# Designing a minibinder against a VRR-NUC domain

A phenylalanine sits on a strand in the middle of this site, with nonpolar side chains around it and a tryptophan on a nearby helix. The target is a VRR-NUC domain-containing protein from Micromonosporaceae, and the binder has 69 residues, with two helices joined by a loop. All structures and binding outcomes here are computed, and none has been tested by experiment.

Target sequence: MTPRQRNSGMTEAMLQSSILELARHHRLLAFHVYDSRRSAGIGFPDLCIAGPGGVIFAELKNDVLQPTPEQMTWLGTLEAGGAEVYLWRPTQWLDDTIATALARIAKPRAEVSGDAHHG

Starting binder: SSKRKEMAEELREEFRYMLEQKPLTFAADDDDDDDDDDDEERELEEEYMERIKEAVATIAANLLAMADQ

Structure prediction before any mutation:
Amino acid sequence: MTPRQRNSGMTEAMLQSSILELARHHRLLAFHVYDSRRSAGIGFPDLCIAGPGGVIFAELKNDVLQPTPEQMTWLGTLEAGGAEVYLWRPTQWLDDTIATALARIAKPRAEVSGDAHHG
Amino acid sequence: SSKRKEMAEELREEFRYMLEQKPLTFAADDDDDDDDDDDEERELEEEYMERIKEAVATIAANLLAMADQ
């Protein structure tokens, strides 16, 4: 039998702390989406992160756990509505996928000023 | 579908409530501190909160358009 090839040992909480530290460095605004036990928001993504280049919604998991059906529904629904959504695991922290996404939204998007039909 | 319509309304309500809470990254330490840093940080926070509101409104509108087919 083959052991799992990648197991960082990072918990979801450790992953979140790392992401938030980097978001603070980039001066990004981050919210934890509340536990919605009193509302119908069960399965909302863990984080909403905003900067001059955009807004990201992210669900965080360790390398082992799968999103719940409610979490999958919210991720899919947000994406269908045009949101930038991710499922982030420690793998994406270690290979710099997450850091790249944060750096991208930390910069204003390039202007699309080629459309100059009007003032 | 009616599920997307309900989720669009839920999305707006949930993020409206979220935006009333303290953010995780722009937490103010001193309420008595004055002016220069507070003004710039407040402007930045307000700008990014507006971007979140706009993103949520756009997502909700798109979901409603799909529910209407």

Each trial makes one or more swaps in the reference, which is the best design so far.

## Around target P52, F31 and W74

Problem 1. What does R51H do in binder helix 2?

Solution. Predicted binding is about the same, so the reference stays. Both side chains rest against target P52, while the hydrogen bond moves from the backbone of P52 to that of target G51. Either donor seems to suit this spot.

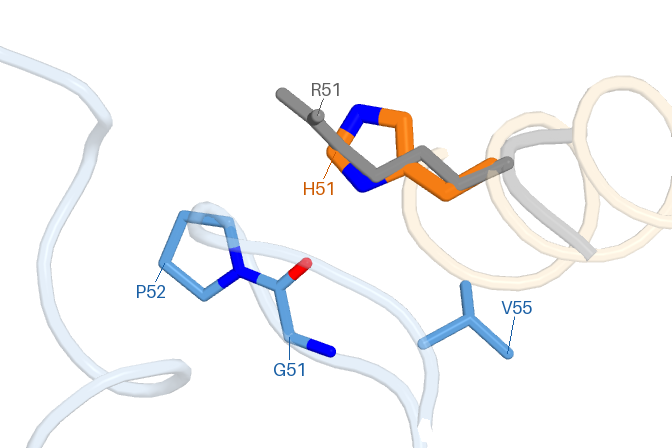
R51H beside target G51, P52 and V55, with the old side chain gray, the new one orange and target residues blue, as in all close-ups. Only one of the repeated predictions is pictured each time, with dashes for its possible hydrogen bonds; the text counts only contacts that most of the models share.

Problem 2. How does M18R/P23A, in helix 1 and the loop, fare?

Solution. It is predicted to weaken binding greatly and is dropped. Binder M18 lies against target F31, V33 and C48, and binder P23 against target L29 and F31. The variant cannot be placed reliably. A charge in this nonpolar patch could be responsible, as could losing the rigid proline.

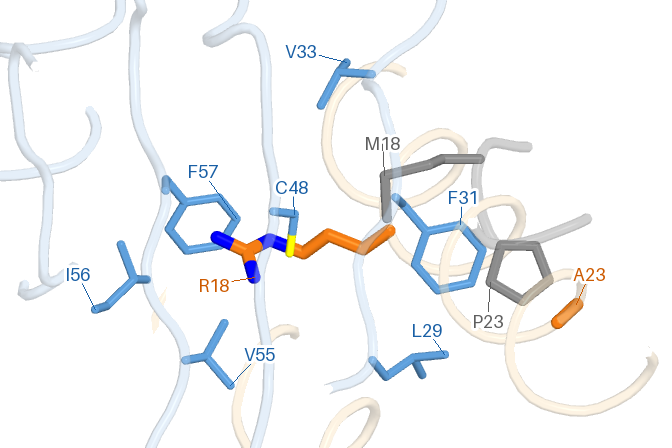
M18R/P23A laid onto the earlier pose, near target L29, F31, V33 and C48.

Problem 3. What follows from E10L/L11Y in helix 1?

Solution. The pair is expected to reduce affinity sharply and is discarded. In the reference, both residues touch target W74, and binder L11 also reaches target L78. The variant's position is uncertain. Tyrosine may be too bulky here, but neither swap is tested alone.

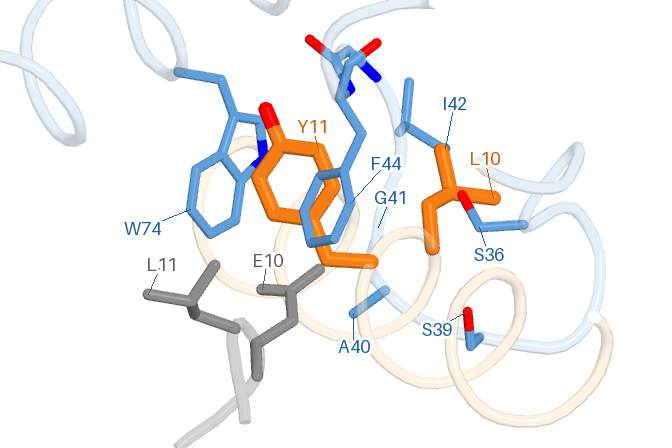
E10L/L11Y laid onto the earlier pose, near target G41, F44 and W74.

Problem 4. How does E10Q/L19F, also in helix 1, compare?

Solution. Expected affinity hardly moves, and the reference stands. Binder Q10 keeps target W74 and adds G41, while binder F19 meets target F31 as leucine did. Binder L24 gains target A30, and binder L11 loses target L78. The larger ring finds no new partner.

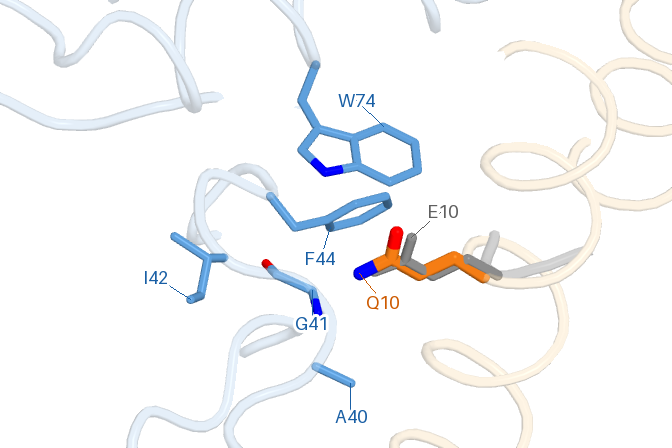
E10Q beside target A40, G41 and W74.

## Along target F31 and L29

Problem 5. What is the effect of K22I in the binder loop?

Solution. This is a far poorer predicted binder and is set aside. Lysine only grazes target F31, whereas isoleucine settles against it. However, binder M18 and P23 lose F31, and P23 also loses target L29. The branched side chain appears to gain its contact by displacing its neighbours.

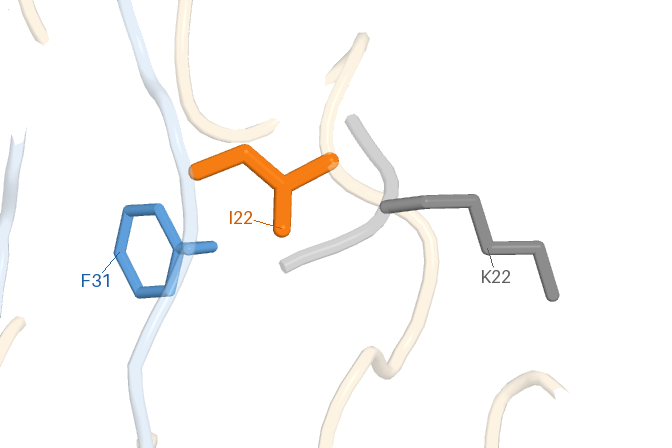
K22I beside target F31, with the old binder laid onto the new pose.

Problem 6. What happens with E45I in helix 2?

Solution. It is predicted to improve binding and becomes the reference. Old and new side chains both touch target L29, so the contacts alone do not explain the gain. Isoleucine is probably a better neighbour for leucine than a charged carboxylate, which is costly to shield from water.

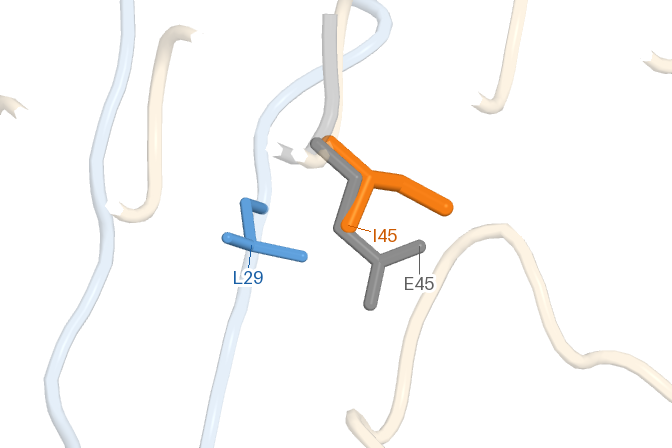
E45I beside target L29.

## Helix 1 and the binder loop

Problem 7. What does reversing a charge with E10K do in helix 1?

Solution. Predicted binding is essentially unchanged, and the swap is not kept. Lysine lies against target W74 just as glutamate does. The contact probably uses the carbon stem of the side chain, making the charge at its tip unimportant.

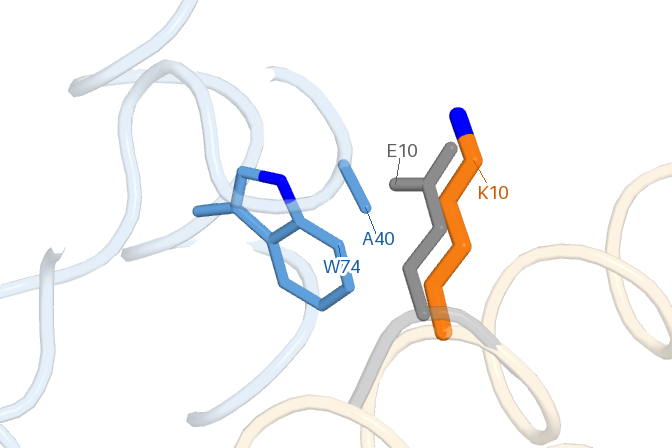
E10K beside target A40 and W74.

Problem 8. And E14R, a turn further along?

Solution. Expected affinity stays level, so the reference holds. Binder E14 forms a salt bridge with target R38 and touches target F44. Arginine gives up the bridge, keeps F44, reaches target V33 and hydrogen-bonds to target S36. Binder E6 and E10 pick up target A40 and G41, respectively. These gains may offset the lost bridge.

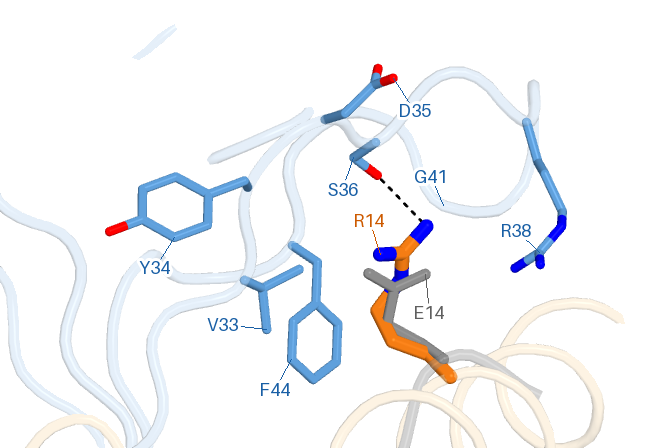
E14R among target V33, S36, R38 and F44.

Problem 9. How does T25L in the loop fare?

Solution. It is predicted to impair binding severely and is dropped. Binder T25 touches target R24 and hydrogen-bonds to the backbone of target L28 and A30. Leucine has no hydroxyl for such bonds and only brushes target R24 and L29. The backbone of binder L24 also loses its bond to R24, suggesting that threonine helps position the loop.

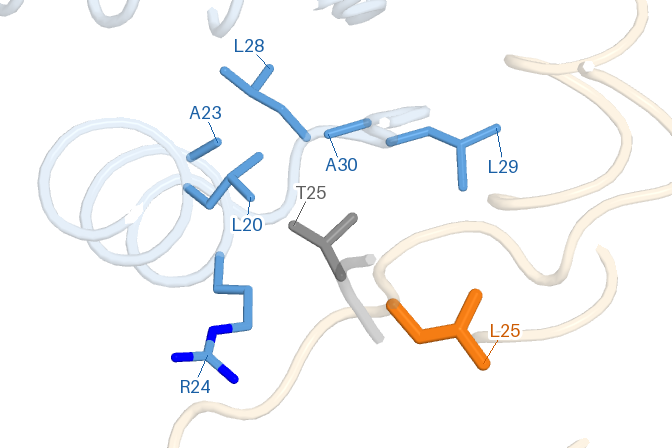
T25L beside target R24, L28, L29 and A30.

Problem 10. What comes of E14I/L19A in helix 1?

Solution. The pair is expected to enhance affinity and joins E45I in the new reference. Binder I14 trades the salt bridge with target R38 for contact with target A40, G41 and W74, while keeping F44. Binder A19 no longer holds target F31. Elsewhere, binder T25 gains target A23, binder F15 loses target F44 and F57, and binder I59 loses F57. Nonpolar packing between the aromatic rings plausibly outweighs the losses, though neither swap can be credited alone.

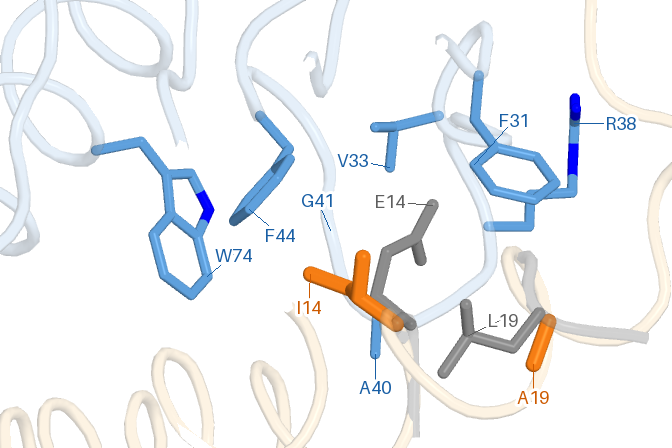
E14I/L19A near target F31, R38, F44 and W74.

Problem 11. What does M7K/T25M do, in helix 1 and the loop?

Solution. It is predicted to weaken binding and is not kept. Binder K7 retains target W74 and T77 but loses T73. Binder M25 touches target A23, R24, L28 and L29 without threonine's hydrogen bonds. Binder L24 loses both its bond to target R24 and its contact with A30. The missing bonds are a likely cause, but lysine may contribute.

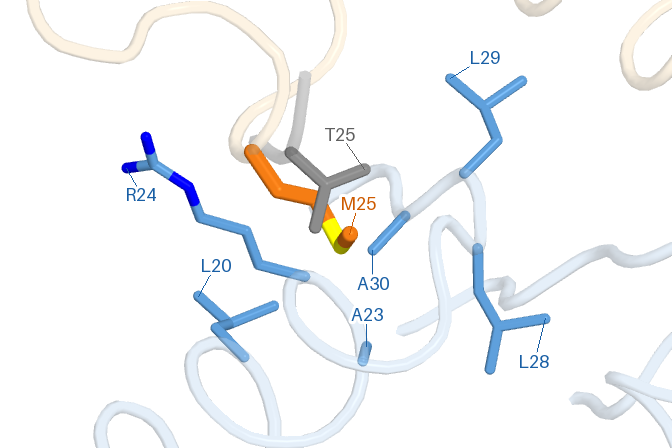
T25M beside target A23, R24, L28 and A30.

## Helix 2 and the binder loop

Problem 12. How does Y48F/L63A in helix 2 compare?

Solution. It is a poorer predicted binder, and the reference stays. Binder F48 keeps tyrosine's contacts with target L29, A50, G51 and P52. Binder A63, however, falls short of target T77 and G81, which leucine covers. Binder L11 also loses target L78, and binder L24 its bond to target R24. The shortened side chain is the likelier cause, though it is not isolated.

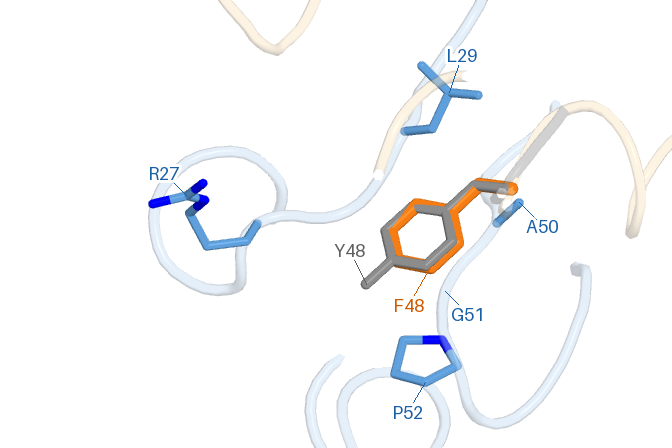
Y48F beside target L29, A50, G51 and P52.

Problem 13. What is the effect of A55N in the same helix?

Solution. Predicted binding shows no real change, and the swap is left out. Asparagine touches target V55 as alanine does. There seems to be room for its amide, but it gains no hydrogen bond to the target.

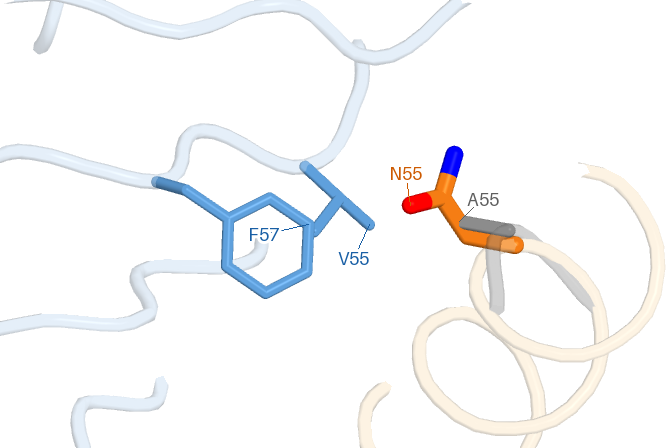
A55N beside target V55 and F57.

Problem 14. What does T25M do by itself in the loop?

Solution. It is expected to reduce affinity and is discarded. Binder M25 touches target L20, R24 and A30 and forms a backbone-to-backbone bond with A30, but threonine's side-chain bonds are gone. Binder L24 loses target L20, A30 and its bond to R24. This swap alone could therefore account for the outcome of trial 11.

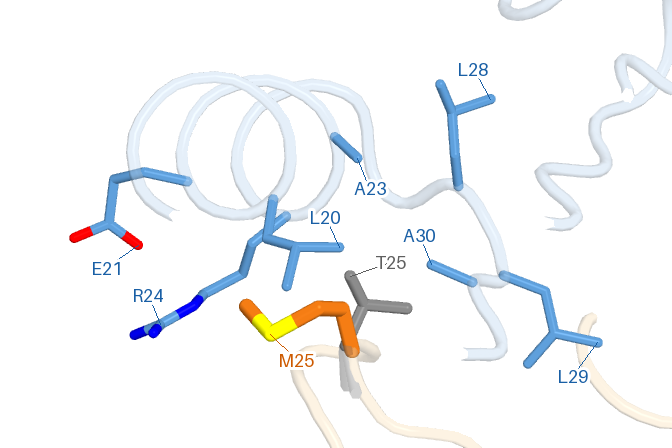
T25M beside target L20, R24, L28 and A30.

Problem 15. What follows from M7T/L24I, in helix 1 and the loop?

Solution. The pair is predicted to impair binding and is dropped. Binder T7 keeps target W74 and T77 but misses T73. Binder I24 retains target L20, A30, F31 and H32 and the backbone pairing with A30, yet loses the bond to target R24. Binder E10 gains target G41. Either the shorter reach at position 7 or branching near the backbone at 24 could be responsible.

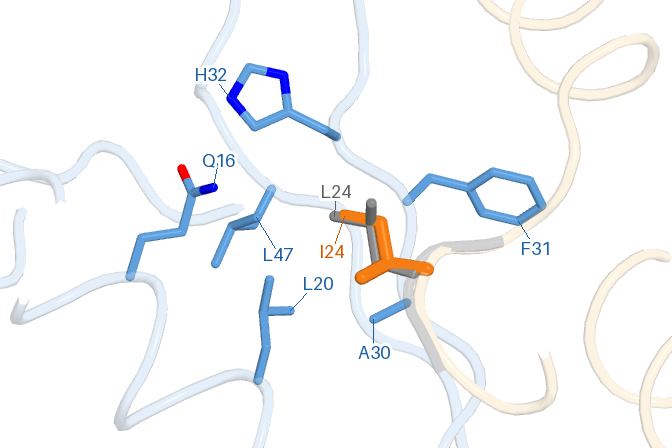
L24I among target L20, A30, F31 and H32.

Problem 16. How does Y48L in helix 2 fare?

Solution. Expected affinity is much the same, leaving the reference in place. Leucine keeps target L29, A50 and G51 and gives up P52. An aromatic ring seems unnecessary here, which adds to the suspicion of L63A in trial 12.

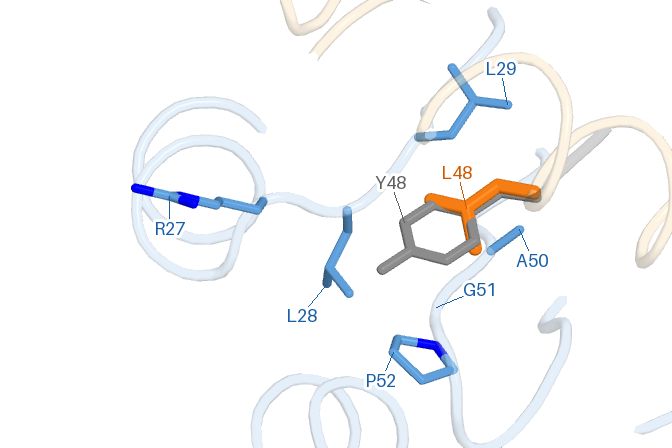
Y48L beside target L29, A50, G51 and P52.

## The whole interface

The best design is E14I/L19A/E45I, a better predicted binder than the start, with a confidently modelled interface.

Final binder: SSKRKEMAEELREIFRYMAEQKPLTFAADDDDDDDDDDDEERELIEEYMERIKEAVATIAANLLAMADQ

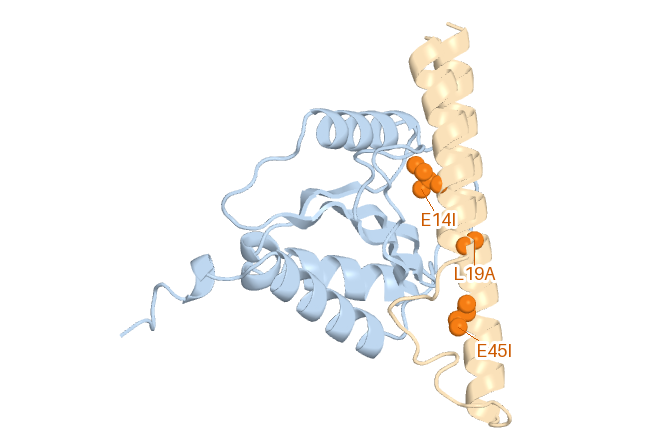
The final complex, with the target pale blue, the binder pale orange and side chains that differ from the start as orange spheres.

## What this target wants

The predictions favor a nonpolar surface anchored by hydrogen bonds from the binder loop. Binder M18, P23, M49 and I52 surround target F31, while binder L24 and T25 bond to target R24 and the backbone of L28 and A30. Threonine is preferred at 25, where larger side chains without a hydroxyl lower predicted binding.

They also favor isoleucine at binder 45 against target L29 and, together with A19, isoleucine at 14 between target F44 and W74. Binder M7, L11 and L63 cover the target helix carrying W74 and are best retained, although each is changed only in a pair.

Some binder positions look more forgiving: 10 accepts glutamate, glutamine or lysine, 48 tyrosine or leucine, 51 arginine or histidine, and 55 alanine or asparagine. The predictions argue against isoleucine at 22, against M18R/P23A and E10L/L11Y, and against gaining a contact at the expense of the loop's packing and hydrogen bonds.